# Side-chain preferences of a minibinder for a bacterial MoaD/ThiS family protein

The target is a MoaD/ThiS family protein from bacteria.

Target sequence: MGKHPTHTIPITVRFITIMQSYSGQREIQMDLPHDPNQAIEIIIDKFHIPWKGNLEKRARIFINKKFSNAFIKSGERLNADDVIAFIPISGGG

Starting binder: SKDAEDMLEYVLLFLKNEFGYSEKELKEMAEKIRSAKDKKAAVKKLKELVLKSDKLDKYKEKVGGNPEDINAVTQFFDSLENAVSQ

The two are predicted to dock like this:
Amino acid sequence: MGKHPTHTIPITVRFITIMQSYSGQREIQMDLPHDPNQAIEIIIDKFHIPWKGNLEKRARIFINKKFSNAFIKSGERLNADDVIAFIPISGGG
Amino acid sequence: SKDAEDMLEYVLLFLKNEFGYSEKELKEMAEKIRSAKDKKAAVKKLKELVLKSDKLDKYKEKVGGNPEDINAVTQFFDSLENAVSQ
Repeated sequence: MGKHPTHTIPITVRFITIMQSYSGQREIQMDLPHDPNQAIEIIIDKFHIPWKGNLEKRARIFINKKFSNAFIKSGERLNADDVIAFIPISGGG
Repeated sequence: SKDAEDMLEYVLLFLKNEFGYSEKELKEMAEKIRSAKDKKAAVKKLKELVLKSDKLDKYKEKVGGNPEDINAVTQFFDSLENAVSQ
């Protein structure tokens, strides 16, 4: 009720390279809210991704060809068939 | 491999949208990496080219000099290098 979104849209979620270990799949379709922060939170919770204080240092999230922080800063909202991708980055190779 | 192609796709997309590389330039970059005998070296050369480009200065302005956003450019290429080395 309170935290459950009433309007969801089909979003493509991609897990690039080693990120696949969290979902078991390279790509999955999820019904997610238009708000990108909520959508990312739902994905993280569903797959038990140790994001805050851990994986966020070794990975980035893309939304529709931008880093997620740039997408969110622009004020854009998610539309049907948008893509959220979890992408590893390497600080020490 | 499919993992290397996925990483390449996102690096090129990043370069298109954040650095403003043209589709023609991106296609040429992709072909150089895909056709390279030593893909690790090809990714390193691409990284050097991008980091020396005037487009990097514009990207730095776009992100307000944020050191995490600037460092992410190098880290993104390092992830691609790792992916093509598997």

All structures here are modelled, and each effect comes from comparing predicted interfaces rather than from measurement.

## The aromatic centre and its borders

Swapping the binder's tyrosine 10 to arginine greatly reduces predicted binding. In helix 1 of the starting design, Tyr10 hydrogen-bonds to the target's Arg14 and lies against Ile16, Phe62, Ala85 and Ile87. The variant cannot be placed reliably, but a positive charge probably suits neither this greasy patch nor the neighbouring arginine.

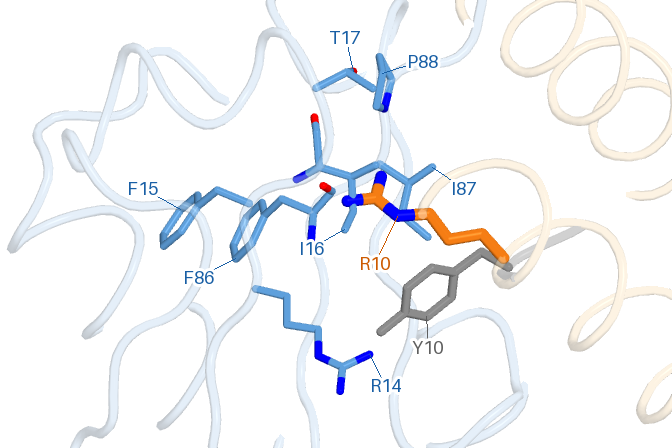
Tyrosine 10 to arginine, overlaid on the earlier pose near target Arg14, Ile16 and Ile87, with the old side chain gray, the new one orange and target residues blue. Here and below, any dashes link polar atoms that lie close in one sampled model; the text follows the consensus of the predictions, so the two can differ.

With alanine 72 to tryptophan and glutamine 75 to valine, both in helix 5, predicted affinity falls sharply. Ala72 originally touches the target's Phe67, and Gln75 its Ile89 and Ser90. No dependable pose emerges; tryptophan may be too bulky or valine too short.

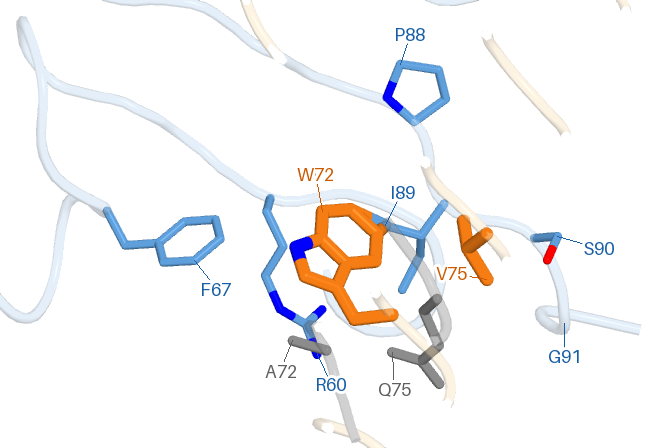
Alanine 72 to tryptophan and glutamine 75 to valine, near target Phe67, Ile89 and Ser90.

A variant combining aspartate 6 to phenylalanine with asparagine 82 to alanine ranks worse. It gives up the groups that form a salt bridge to the target's Arg26 and a hydrogen bond to its Ser90, respectively. Either loss could matter, and the pose is too uncertain to say which.

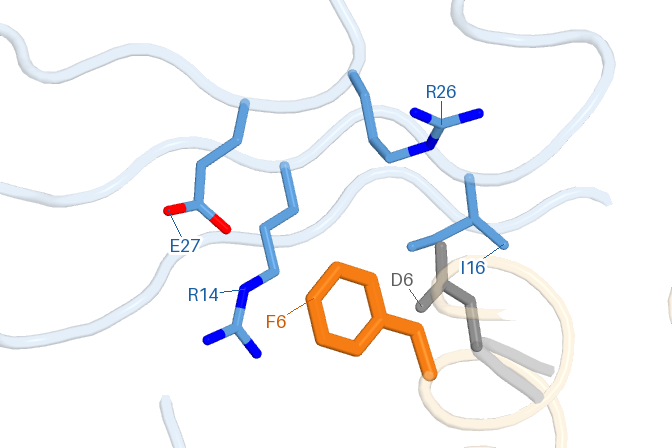
Aspartate 6 to phenylalanine, beside target Arg14, Ile16 and Arg26.

Tyrosine 10 to phenylalanine, together with phenylalanine 14 to methionine, is expected to give a weaker binder. The first swap removes the hydroxyl available to the target's Arg14, and the second removes a ring resting on its Phe62 and Phe67. The model again settles on no clear pose, leaving the starting design as the incumbent, or best so far.

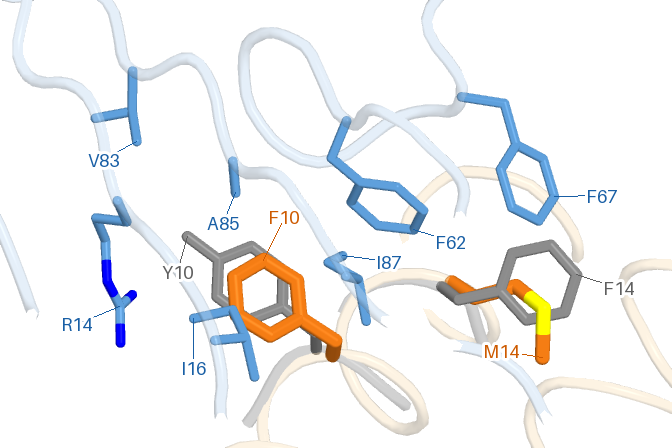
Tyrosine 10 to phenylalanine and phenylalanine 14 to methionine, near target Arg14, Phe62 and Phe67.

## Around Lys65 and the target's C-terminal segment

Leucine 13 to alanine improves predicted binding greatly, and this variant becomes the incumbent. Both side chains touch the target's Lys65, but with alanine present, the binder's Glu9 also packs against that lysine and forms a salt bridge with it. The smaller residue plausibly makes room for the charges to meet. Binder Phe76 also gains target Ile89, although Tyr10 stops packing on target Arg14 and Ser79 loses its hydrogen bond to the Ile89 backbone.

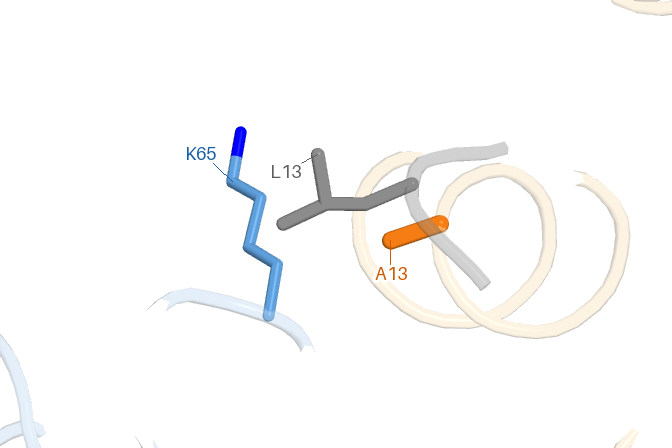
Leucine 13 to alanine, beside target Lys65.

Predicted binding is essentially unchanged by asparagine 82 to tyrosine, which is not kept. The incumbent's Asn82 only grazes the target's Ser90 and Gly91, while tyrosine rests on Gly92. This probably flexible tail seems to offer a ring little to grip.

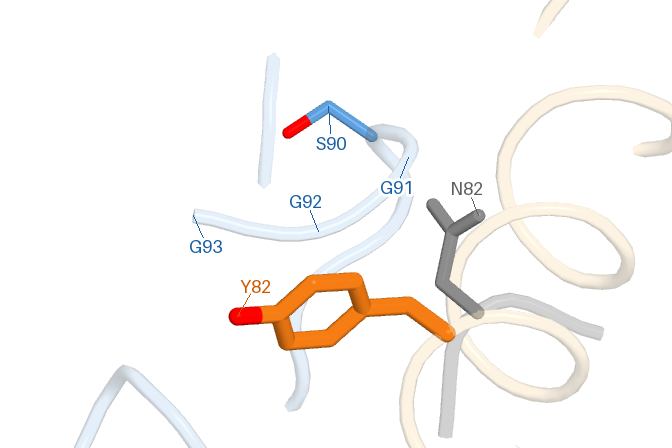
Asparagine 82 to tyrosine, along target Ser90 to Gly93.

Pairing aspartate 3 to glutamate with serine 79 to glycine ranks far worse. Glu3 keeps the hydrogen bond to the target's Gln20 but loses Thr17 and the Arg26 salt bridge, and binder Asp6 loses its bridge to target Arg14. Gly79 makes no lasting contact, whereas serine hydrogen-bonds to the backbone of target Pro88 and Ser90. Both helices thus give up polar anchors.

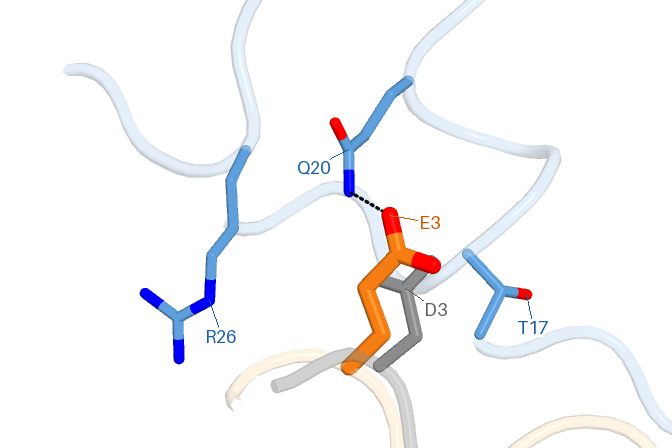
Aspartate 3 to glutamate, near target Thr17, Gln20 and Arg26.

Predicted affinity drops steeply with glutamate 9 to glycine and phenylalanine 76 to tyrosine. Glu9 bridges the target's Arg14 and Lys65, while Phe76 sits among its Arg60, Phe62, Phe67, Ile87 and Ile89. Without a trustworthy pose, the lost charge, a loosened helix and a hydroxyl in mostly nonpolar surroundings all remain possible causes.

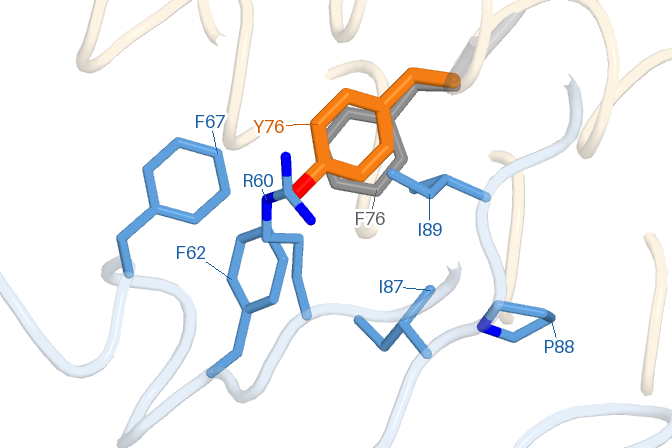
Phenylalanine 76 to tyrosine, among target Phe62, Phe67, Ile87 and Ile89.

## The periphery and the target's arginines

Tyrosine 59 to leucine, in helix 4, reduces predicted binding. Neither residue touches the target consistently, so the contacts do not explain the result.

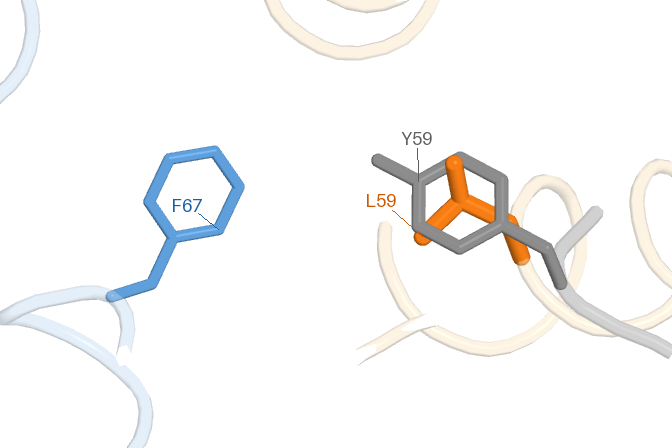
Tyrosine 59 to leucine, shown with target Phe67.

The variant carrying lysine 2 to glutamate and glutamate 68 to tyrosine is expected to be a weaker binder. Yet Glu2 adds a salt bridge to the target's Arg26, and Tyr68 packs against and hydrogen-bonds to its Arg60, which glutamate scarcely reaches. These apparent gains leave the decline unexplained.

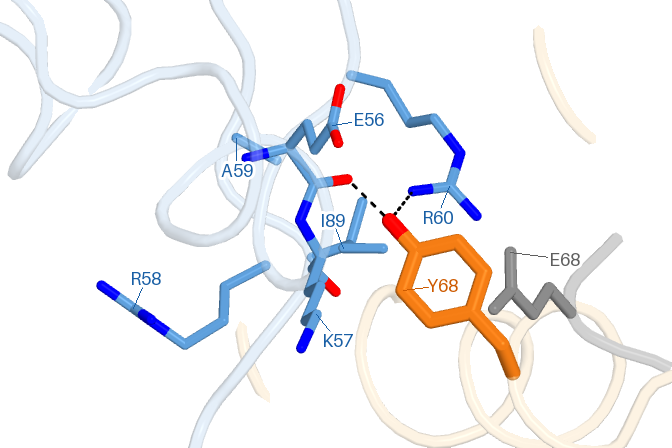
Glutamate 68 to tyrosine, near target Lys57 and Arg60.

Aspartate 6 to lysine lowers predicted affinity sharply. Both residues touch the target's Ile16, but aspartate pairs with its Arg14 and Arg26, whereas lysine brings a like charge close to Arg14. The binder's Glu9 also loses its bridge to that arginine. Repulsion replacing attraction is the likely cause.

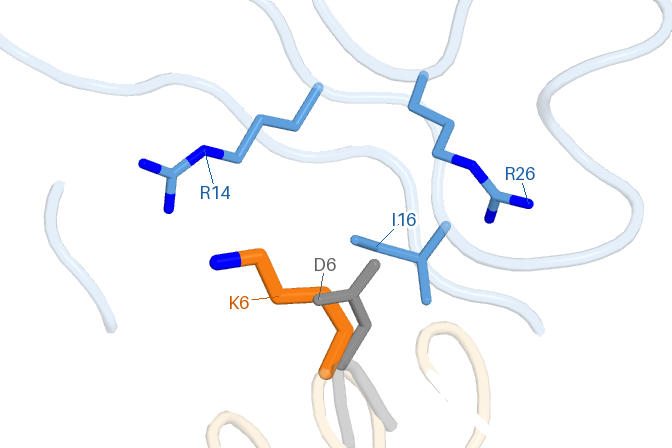
Aspartate 6 to lysine, near target Arg14, Ile16 and Arg26.

Aspartate 3 to glutamate, now with serine 79 to alanine, ranks worse. Glu3 touches the target's Thr17 but no longer bonds to Gln20 or Arg26, and Ala79 trades serine's hydrogen bonds for packing on target Ile89. The decline is milder than with the otherwise identical glycine variant, perhaps because alanine preserves some contact and favors a helix.

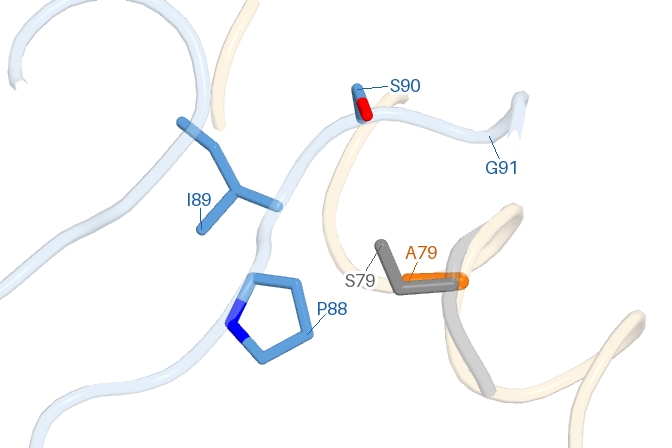
Serine 79 to alanine, beside target Pro88, Ile89 and Ser90.

## The Phe67 patch and the Ile89 loop

Predicted binding is improved by phenylalanine 14 to methionine with glutamine 75 to lysine, and both swaps enter the incumbent. Met14 keeps the target's Phe67 but releases Phe62, Lys75 retains Ile89, and binder Asn17 gains target Lys66. These shifts single out neither swap. Methionine's acceptability here does suggest that losing the Tyr10 hydroxyl hurt the earlier Met14 variant, although the backgrounds differ.

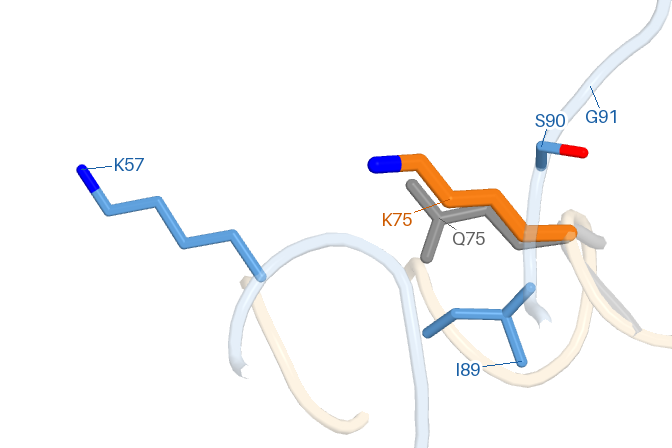
Glutamine 75 to lysine, near target Lys57, Ile89 and Ser90.

Phenylalanine 76 to leucine plus aspartate 78 to glycine is expected to make a stronger binder, and this pair is also carried forward. Of the ring's broad contacts, leucine keeps only target Ile89, while position 78 merely brushes Ser90 and Gly92 either way. Binder Tyr10 gains packing on target Lys65, and Ser79 on Pro88. Less bulk may let the helices settle differently, but neither swap is tested alone.

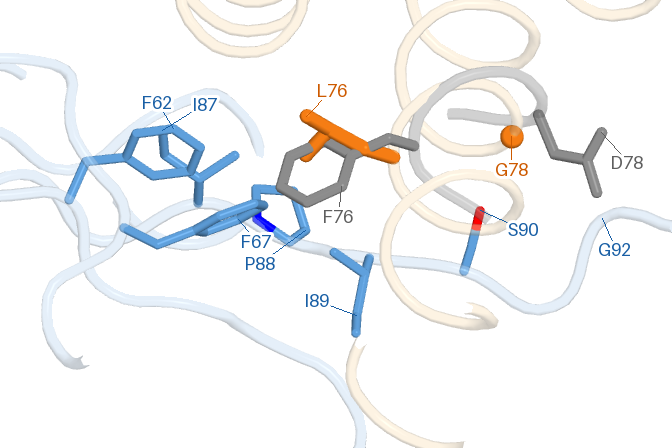
Phenylalanine 76 to leucine and aspartate 78 to glycine, near target Phe67, Ile89 and Ser90.

With glutamate 9 to aspartate and serine 79 to arginine, predicted affinity falls. The shorter acid forfeits the salt bridges to the target's Arg14 and Lys65. Arg79 lies along target Pro88, Ile89 and Ser90 and hydrogen-bonds to the Gly91 backbone, but gives up serine's backbone bonds. Either change could be responsible.

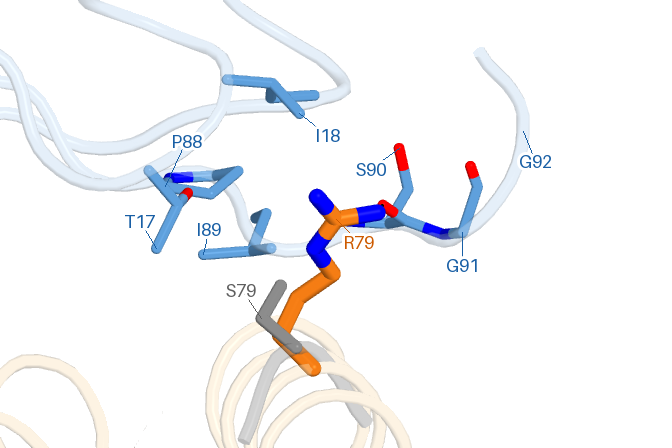
Serine 79 to arginine, along target Pro88 to Gly92.

Lysine 75 to valine ranks far worse. In the incumbent, Lys75 lies along the target's Ile89, Ser90 and Gly91 and shares a backbone hydrogen bond with Ser90. Valine keeps only Ile89, which neighbouring binder Leu76 ceases to touch. A short, branched side chain probably cannot support this loop as lysine or glutamine does, which may also bear on the earlier Val75 variant.

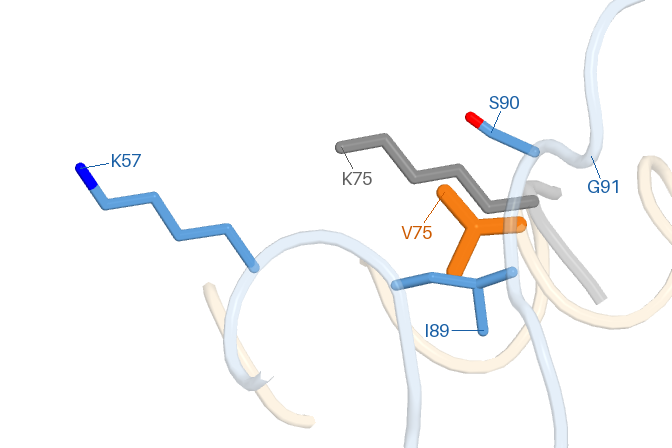
Lysine 75 to valine, near target Ile89, Ser90 and Gly91.

## The interface as a whole

The best design carries Ala13, Met14, Lys75, Leu76 and Gly78. It ranks far better than the start, and its interface is predicted with confidence.

Final binder: SKDAEDMLEYVLAMLKNEFGYSEKELKEMAEKIRSAKDKKAAVKKLKELVLKSDKLDKYKEKVGGNPEDINAVTKLFGSLENAVSQ

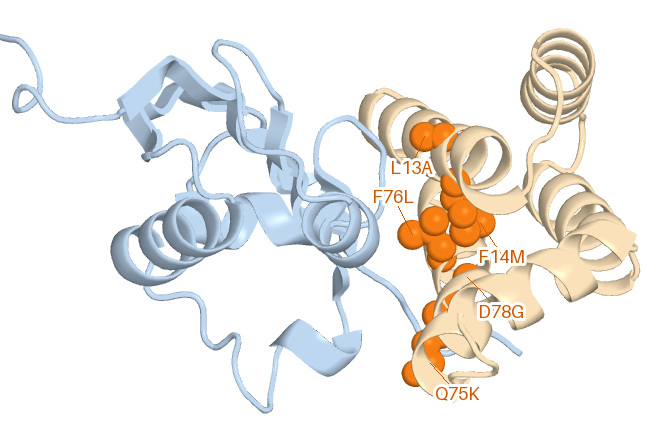
The final complex, with the target pale blue, the binder pale orange and side chains that differ from the start as orange spheres.

The predictions favor a nonpolar centre ringed by polar contacts. In helix 1, Met7 and Tyr10 cover the target's Ile16 and Ile87, with tyrosine also hydrogen-bonding to Arg14. Asp3, Asp6 and Glu9 meet the target's Arg26, Arg14 and Lys65, and the acids' lengths appear to matter. A small residue at binder position 13 seems to leave room for Lys65.

In helix 5, the models prefer a long, unbranched side chain at 75 and serine at 79, which bonds to the target's loop backbone. Binder positions 14 and 76 accept nonaromatic hydrophobic residues, at least alongside their partner swaps. The clearest things to avoid are positive charge at 6 or 10, leucine's bulk at 13 and valine at 75, while added contacts at the periphery bring no predicted benefit in these variants.